Design review of a minibinder against a Nocardiaceae GGDEF domain-containing protein

Target sequence: MTETIPAPTALSALATFDAASAAVVTYLDSVVPATAWAVTRVVDDNQIYLRANDNALGIDTGLVVGWGPSLCRKMIDGEIPSVVADIEQSGLPPIGVPGHDPVRSYIGVPIRRADGSLFGTMCGYGSRPHSEDLPAAMPALLELLSGLLTTVYETDHARANAERSAELARHDAETDPLTGLVNRRGWNRVLEPEGVRWKTFADPGAVIVVDLDGMKQVNDLHGHAAGDRVIRRAADLLREWAHDADVVARLGGDEFGILVFDRPSSDVETMLDDLSSSAARAHVPMSVGWSTLTEAGSIEASWSVADENMYVSKRRSATRSGVDIHPTPGRHQRAHLGGR

Starting binder, 94 residues: MELVLKLENGEEVHLRIRRKEDHVVVNVVRNPFVVAPLFRITAFREEDEDGEPYVEMRTVPLDGSPDVPNIIDSVEASEEFREKLNEEVLKLDR

Co-folded model of the target and the binder:
């Protein structure tokens, strides 16, 4: 009689971070059912639900919520323990997604990177108070799983970064001939896989949009060749300013886009201060708008927010200088102030 | 600050209104748990040709759900929203 030893197909299926996260929440659901299990990332004071099981609590994969008011933040800061058996008995405010079962119980542990920095949380939200059915070893199990997930993250993230670098190196045909930057077509082709990468990892980063001020006036007064020289100077400045891994593109005319990877919003703010100083020294006046990758729930929406913020900046600059602004896309309304 | 509007269909939306230096930003979300807005309204204090003050608004959809255009219409038409927005825009210095 031969004993069959099953191949560890579940282990091979865990090679990517997304697959491993999905397997973890599926496993935890089988152990403690009727619970919303999730793997989350914390970036820029937001909590991103990278993976969640099917649940009745409305806590879905892709959900982005504020970190500050979250139960997970309170657990990390020691305001509540890893296990809150009954939220109604704990003095915590009522918590839940409208139209779904309220949250009645909680379990969570941090997910930390090797340097000790917080990546996110592994957490569960119950629609009922925890009973004696919750295994006593559950927090220790979650800590073990979080350590394994972090290991998978580091490997899969490194692979995804290498893939990004290879993709960027292959696309000479998507280069703007005036500036040598990525063109609009190349920019659009970068956004789709970066959207997928963000949904997988929720790494910190930003979208930045730049528009050159006064280009109509330059072209009108000094000809298009002079305008082209200003555009080339702006492109050179942006290329020198950005990090090698960032994407710098000319989107058309006098507009540029930058994707910044693997930096929190505070670092991006420093980068933007540096850009402002360099643009002033180079006499390349520009209007800048930006958004974190997490602000609007998708990279496309984050680009729209960056574009709107750039419009606000351009409007402010034109008011000071008296330069006309042509309307940008968007819904526009006018209403008188001073009610009665 | 936050404002809750009840729409004609009985749904509620939450408006997160923040006054900046020279404009007001309104992020409209389906519920207070969610950060990602359905759309954003940016409002400015302006003067017409006669020097009369008015509010200029720009609305940018951010969520692709098919009901978002109707929600935009409802929020923009709300007297409660318009009164509160006017209050915040009047507090802008210029």
């Amino acid at each position: 009689m031969t004993e069959t030893i099953p191949a560890p197909t579940a282990l091979s299926a865990l090679a990517t971070f997304d697959a491993a996260s999905a397997a973890v929440v599926t496993y935890l659901d089988s152990v403690v059912p009727a619970t919303a299990w999730a793997v989350t990332r914390v970036v820029d004071d937001n909590q991103i639900y990278l993976r969640a099981n099917d649940n009745a609590l409305g806590i879905d994969t892709g959900l982005v919520v504020g970190w500050g008011p979250s139960l997970c933040r309170k657990m990390i800061d020691g305001e509540i323990p890893s296990v809150v058996a009954d939220i109604e008995q704990s003095g915590l405010p009522p918590i839940g997604v409208p139209g779904h079962d309220p949250v009645r119980s909680y379990i969570g542990v941090p997910i930390r990177r090797a340097d000790g920095s917080l990546f996110g949380t592994m957490c569960g939200y119950g629609s009922r108070p925890h009973s004696e059915d919750l295994p006593a070893a559950m927090p220790a199990l979650l800590e073990l799983l979080s350590g394994l997930l972090t290991t998978v993250y580091e490997t899969d993230h490194a692979r995804a970064n290498a893939e990004r670098s290879a993709e960027l190196a292959r696309h000479d045909a998507e280069t703007d001939p005036l500036t040598g930057l990525v063109n609009r077509r190349g920019w659009n082709r970068v956004l789709e896989p970066e959207g997928v990468r963000w949904k997988t990892f929720a790494d910190p980063g930003a979208v930045i949009v730049v528009d050159l001020d006064g280009m109509k006036q330059v072209n009108d007064l000094h000809g298009h060749a002079a305008g082209d020289r200003v555009i080339r100077r702006a492109a050179d400045l942006l290329r020198e300013w950005a990090h090698d891994a960032d994407v710098v593109a000319r989107l058309g005319g006098d507009e540029f886009g930058i994707l910044v990877f693997d930096r929190p919003s505070s670092d991006v703010e420093t980068m933007l201060d540096d850009l402002s100083s360099s643009a002033a020294r180079a006499h390349v006046p520009m209007s800048v708008g930006w958004s974190t990758l997490t602000e609007a729930g998708s990279i496309e929406a984050s680009w729209s927010v960056a574009d709107e913020n750039m419009y606000v900046s351009k409007r402010r600059s034109a008011t000071r200088s008296g330069v006309d602004i042509h309307p940008t896309p968007g819904r526009h309304q006018r209403a008188h102030l001073g009610g009665r | 600050m936050e404002l809750v509007l009840k729409l004609e269909n009985g749904e509620e939306v939450h408006l997160r209104i923040r006054r900046k230096e020279d404009h007001v930003v309104v992020n409209v979300v389906r519920n207070p748990f969610v950060v990602a807005p359905l759309f954003r309204i940016t409002a400015f204090r302006e003067e017409d040709e006669d020097g009369e003050p008015y509010v200029e608004m720009r609305t940018v959809p951010l969520d692709g759900s098919p009901d978002v255009p109707n929600i935009i219409d409802s929020v923009e038409a709300s007297e409660e929203f318009r009164e509160k927005l006017n209050e915040e825009v009047l507090k802008l210095d210029r």

The site has three parts. Binder strand 5 pairs with the target strand R331 to A335. Side chains from binder strands 4 and 5 cover a helical face running from target A301 to R316. A binder loop around positions 31 to 36 reaches target V64, V65, V97 and P98.

All structures and changes in binding described here are predictions, not measurements. Each trial modifies the parent, meaning the best design so far, and is judged against it. Residues belong to the binder unless marked as the target's.

Trial 1 combines V34→I, V35→M and F44→E, and predicted affinity falls sharply. In the parent, loop residue V35 makes a backbone hydrogen bond with target V64, while F44 on strand 4 rests against target Y311, V312 and R315. Putting a charge in place of that ring is plausibly costly, but the variant cannot be placed reliably and no substitution is isolated. The parent stays.

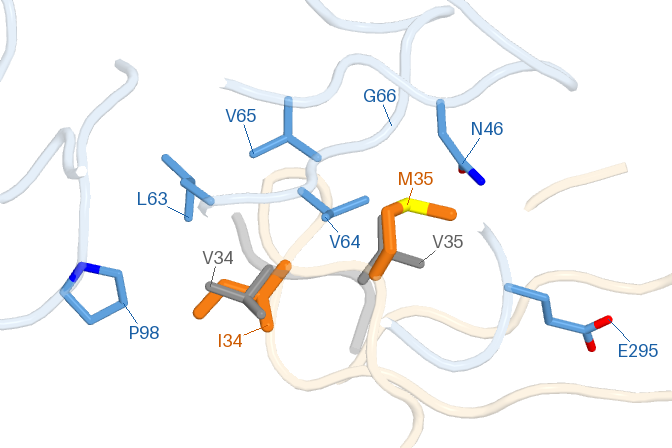
V35→M and V34→I near target L63, V64 and V65, with old side chains gray, new ones orange and target residues blue. Throughout, dashed lines are the polar contacts of just the one model drawn; the discussion ignores those that don't recur across predictions.

Trial 2, R82→M in helix 2, is expected to make little difference and is not kept. The arginine has no consistent partner, and methionine only grazes target A335. V55 also gains contact with target A335, without evident benefit.

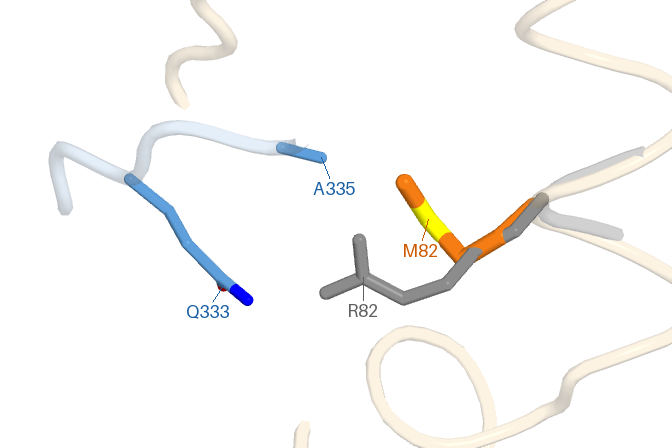
R82→M with target Q333 and A335.

Trial 3 makes N31→Q, F44→M and R82→I, which together are expected to hurt and are dropped. The parent's N31 lies against target P98, but the new complex is too uncertain to read. Flexible methionine may cover the target helix less well than phenylalanine, although the other substitutions could be responsible.

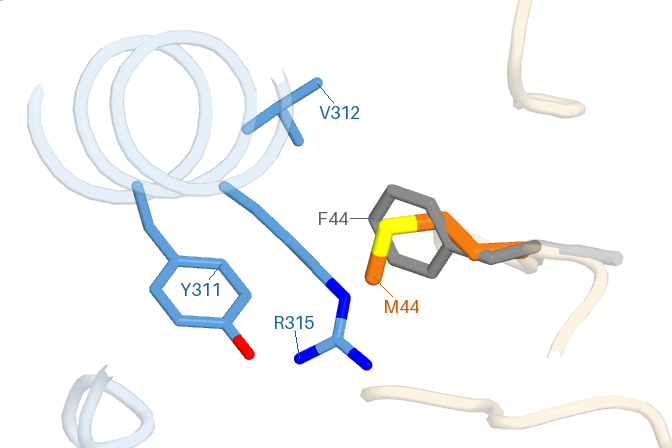
F44→M with target Y311, V312 and R315.

In trial 4, A36→P raises predicted affinity greatly. Alanine only skims the target, whereas proline settles against target V64, A296 and G297. Its ring probably fills spare room, and its restricted backbone may hold the loop in a suitable shape. This design becomes the parent.

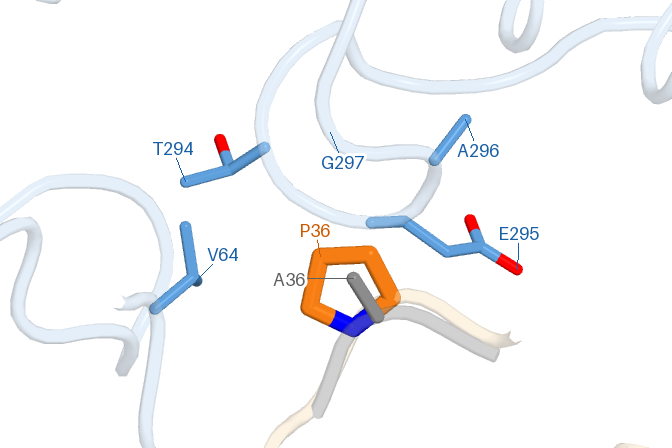
A36→P with target V64 and T294 to G297.

Trial 5 tries F33→L in the same loop, and predicted affinity holds steady. Phenylalanine sits against target G96, while leucine lightly brushes target V64 to G66 and G96. Y54 also gains a hydrogen bond to target R334. The ring appears dispensable, but the parent is retained.

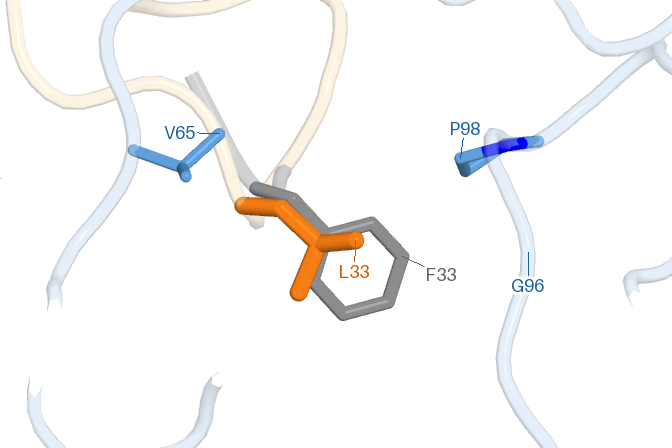
F33→L with target V65, G96 and P98.

Trial 6 groups F33→Q, R40→K and E46→D, with no appreciable change in predicted binding. Q33 replaces packing on target G96 with a hydrogen bond to its backbone. On strand 4, K40 keeps the hydrogen bond to target N309, and D46 keeps the salt bridge to target R315. Preserved charges and partners may explain the tolerance. None is carried forward.

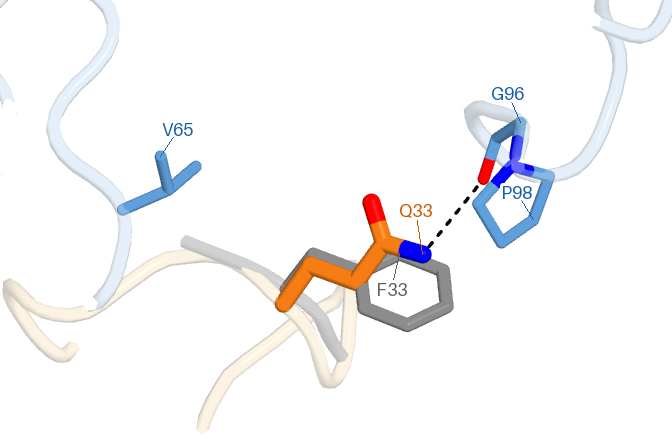
F33→Q with target V65, G96 and P98.

Trial 7, E46→R, is expected to reduce affinity. Glutamate lies against target R315 and forms a salt bridge with it, whereas arginine brings a second positive charge close by. Attraction likely gives way to repulsion, and E46 stays.

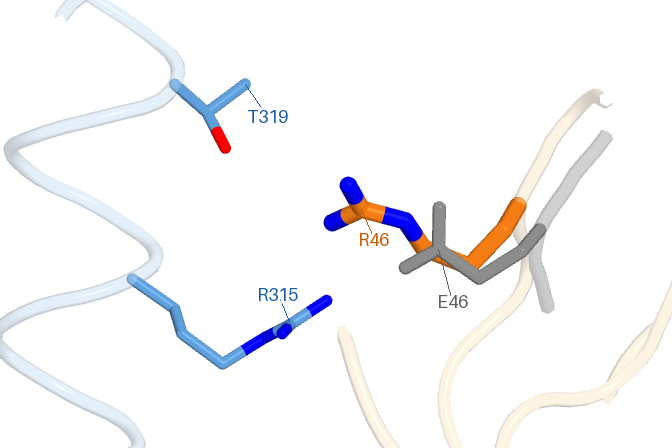
E46→R with target R315 and T319.

With E56→N on strand 5, trial 8 leaves predicted affinity about level and is not adopted. Asparagine gives up a salt bridge to target R315 and a hydrogen bond to target H332, leaving only glancing contacts. Those bonds seem to add little, perhaps because E46 already pairs with the same arginine.

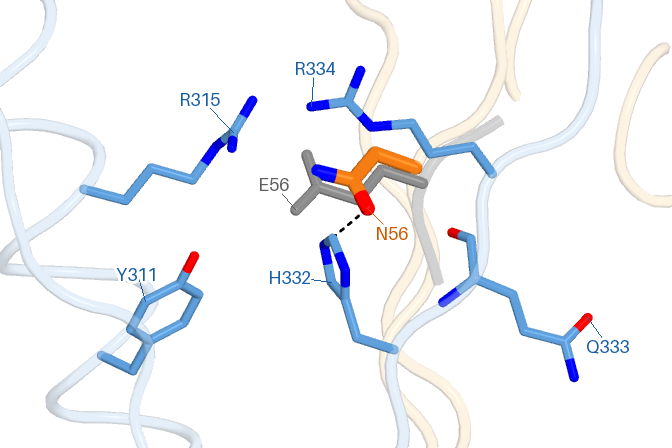
E56→N with target R315 and H332 to R334.

Trial 9 makes N31→K, and predicted affinity falls steeply. In this parent, asparagine only grazes target V97 and P98. Lysine presses against target V97, as F33 now does, but P32 loses contact with target P98. R40 also trades its hydrogen bond to target N309 for contact with target V305. The longer, charged side chain may displace the loop, though these shifts do not fully explain so large a loss. N31 stays.

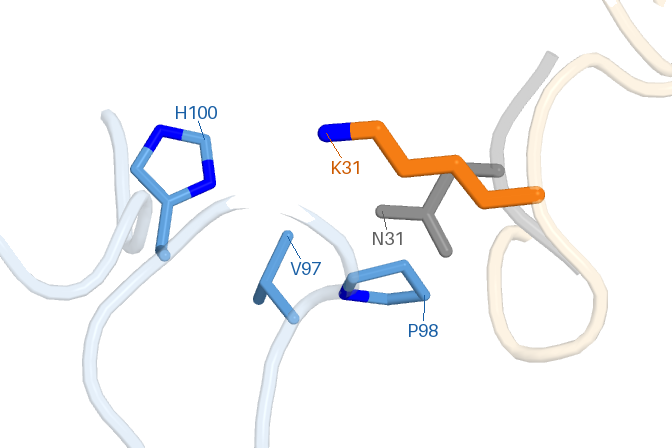
N31→K with target V97, P98 and H100.

Trial 10 brings together F33→L, M57→Y and G64→K, and the set is expected to help. Position 33 moves from target G96 to the nonpolar side chains of target V97 and P98. On strand 5, Y57 keeps methionine's backbone pairing and packing with target Q333, while T59 loses packing against target R331. Loop position 64 has no lasting contact before or after. Since F33→L alone was neutral, the gain presumably needs at least one of the other substitutions. All three enter the parent.

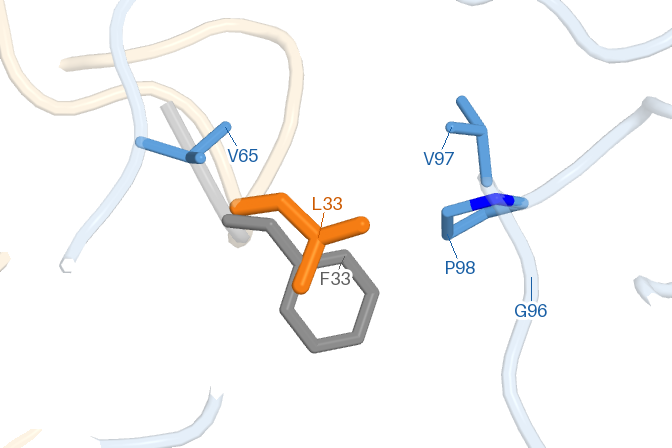
F33→L with target G96, V97 and P98.

Trial 11 is the reversion P36→A, which lowers predicted affinity. Alanine still meets target A296 but loses close contact with target V64 and G297. This supports the value of proline in a second background, and P36 remains.

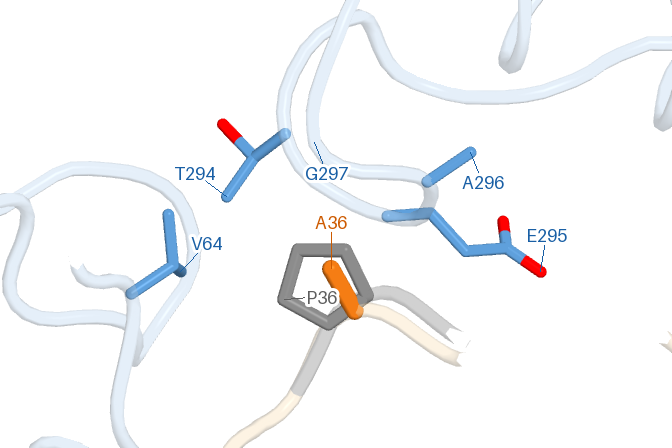
P36→A with target V64 and T294 to G297.

In trial 12, T59→E on strand 5 is expected neither to help nor to hurt. Threonine makes slight contact with target R331, while glutamate shows packing, a backbone hydrogen bond and a salt bridge there. The cost of taking charged groups out of water may offset these additions. T59 is retained.

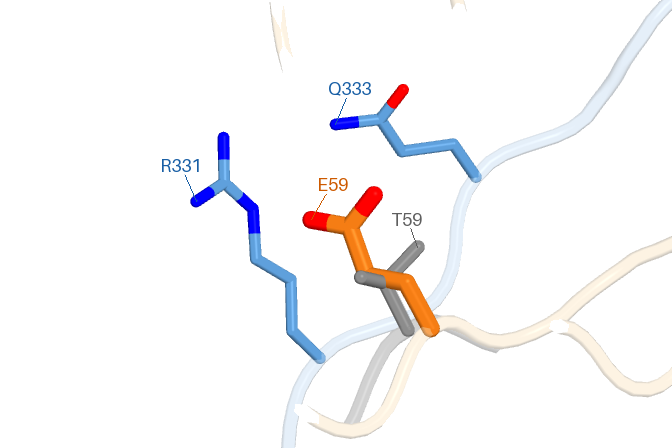
T59→E with target R331 and Q333.

Trial 13 combines V34→A, V55→A and D67→E, and predicted affinity falls. On strand 5, A55 keeps the backbone bond to target A335 but no longer reaches target L337. Position 34 remains marginal, and position 67 in helix 1 has no regular partner. Elsewhere, Y57 and N86 gain contacts, while R58 loses its hydrogen bond to target H332. Lost nonpolar packing at 55 is a plausible cause, though it is not tested alone. The set is discarded.

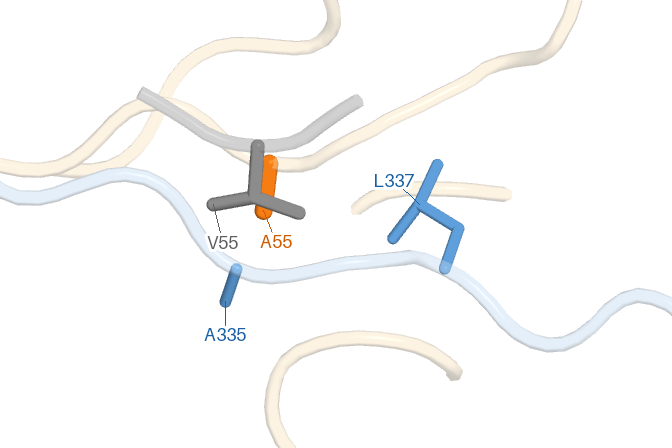
V55→A with target A335 and L337.

Trial 14, D48→Y on strand 4, leaves predicted binding essentially unchanged. Aspartate hardly reaches target H336, while tyrosine lies against it and forms a hydrogen bond. R58 also gains a hydrogen bond to the backbone of target P329. The contacts do not explain the lack of benefit, and the parent stands.

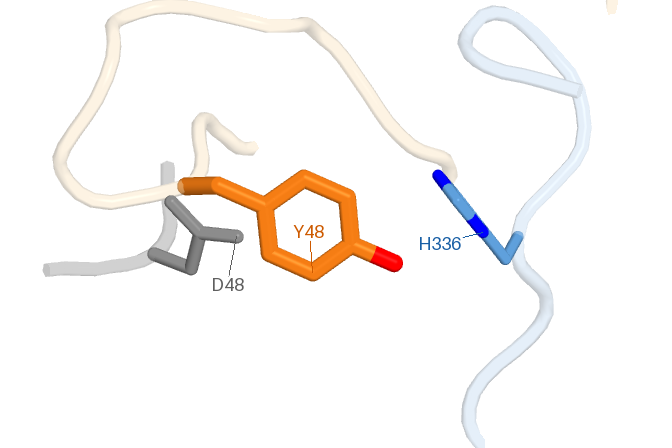
D48→Y with target H336.

Trial 15 makes R40→M, which is expected to enhance affinity and is carried forward. Arginine forms a salt bridge with target E295 and a hydrogen bond with target N309. Methionine instead lies against target V305 and E308, and V35 gains contact with target E295. This spot may suit nonpolar packing better than a partly buried charge, which also fits the neutral result of the set containing K40.

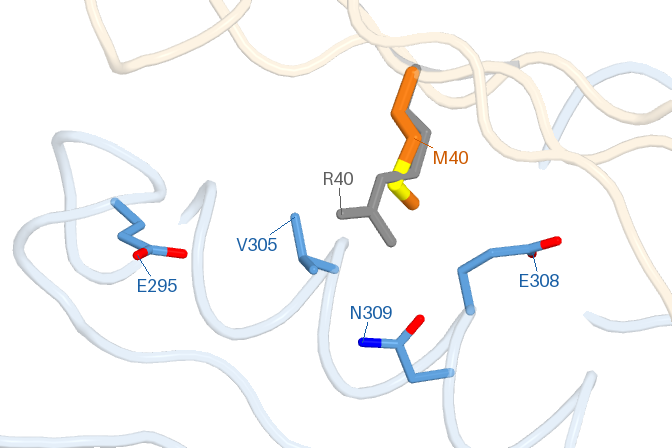
R40→M with target E295, V305, E308 and N309.

Trial 16 introduces D50→R, Y57→K and V60→P, which are expected to hurt severely and are not kept. In the parent, loop residue D50 has no stable contact, Y57 pairs with target Q333, and V60 meets target S304 and E308. No dependable complex emerges for the variant. Proline lacks a backbone NH and often distorts strands, so it may disrupt strand 5, but the three effects cannot be separated.

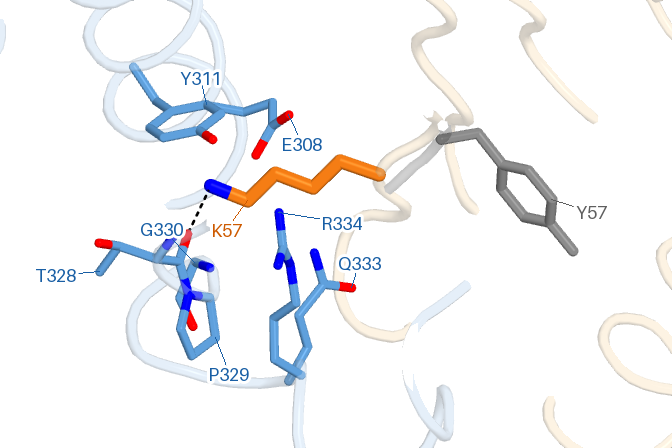
Y57→K with target Y311, T328 to G330, Q333 and R334.

The best design comes from trial 15. It carries F33→L, A36→P, R40→M, M57→Y and G64→K, has a confidently modelled interface, and is predicted to bind far better than the start.

Final binder: MELVLKLENGEEVHLRIRRKEDHVVVNVVRNPLVVPPLFMITAFREEDEDGEPYVEYRTVPLDKSPDVPNIIDSVEASEEFREKLNEEVLKLDR

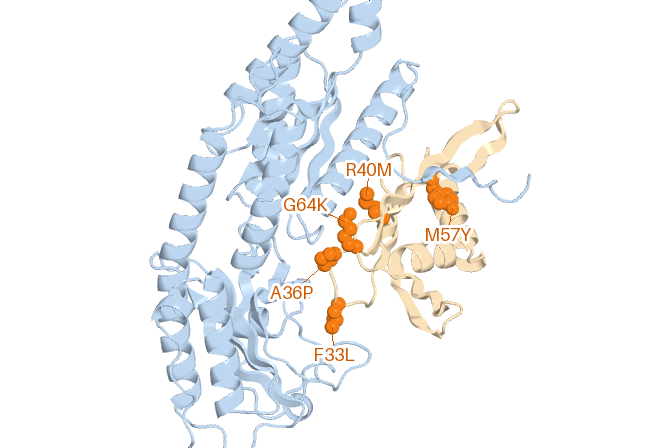
The final complex, with the target pale blue, the binder pale orange and side chains that differ from the start as orange spheres.

The predictions favor a binder that pairs its backbone at 55, 57 and 59 with the target strand and surrounds that pairing with nonpolar contacts. The clearest preferences are proline at 36, beside target V64, A296 and G297, and methionine at 40, against the target helix. Position 46 suits an acid facing target R315, and position 31 suits asparagine far better than lysine. Evidence for an aromatic ring at 44 and valine at 55 and 60 is weaker, since it comes from grouped substitutions. T42 and R58 bond to target E308, and D73 and E76 pair with target R331, but none of these was varied.

Positions 33, 48, 56, 59 and 82 tolerate the single substitutions tried, and extra polar contacts at 48 or 59 bring no predicted gain. The predictions argue against positive charge at 31 or 46 and, more tentatively, against replacing F44, shrinking V55 or putting proline into the pairing strand.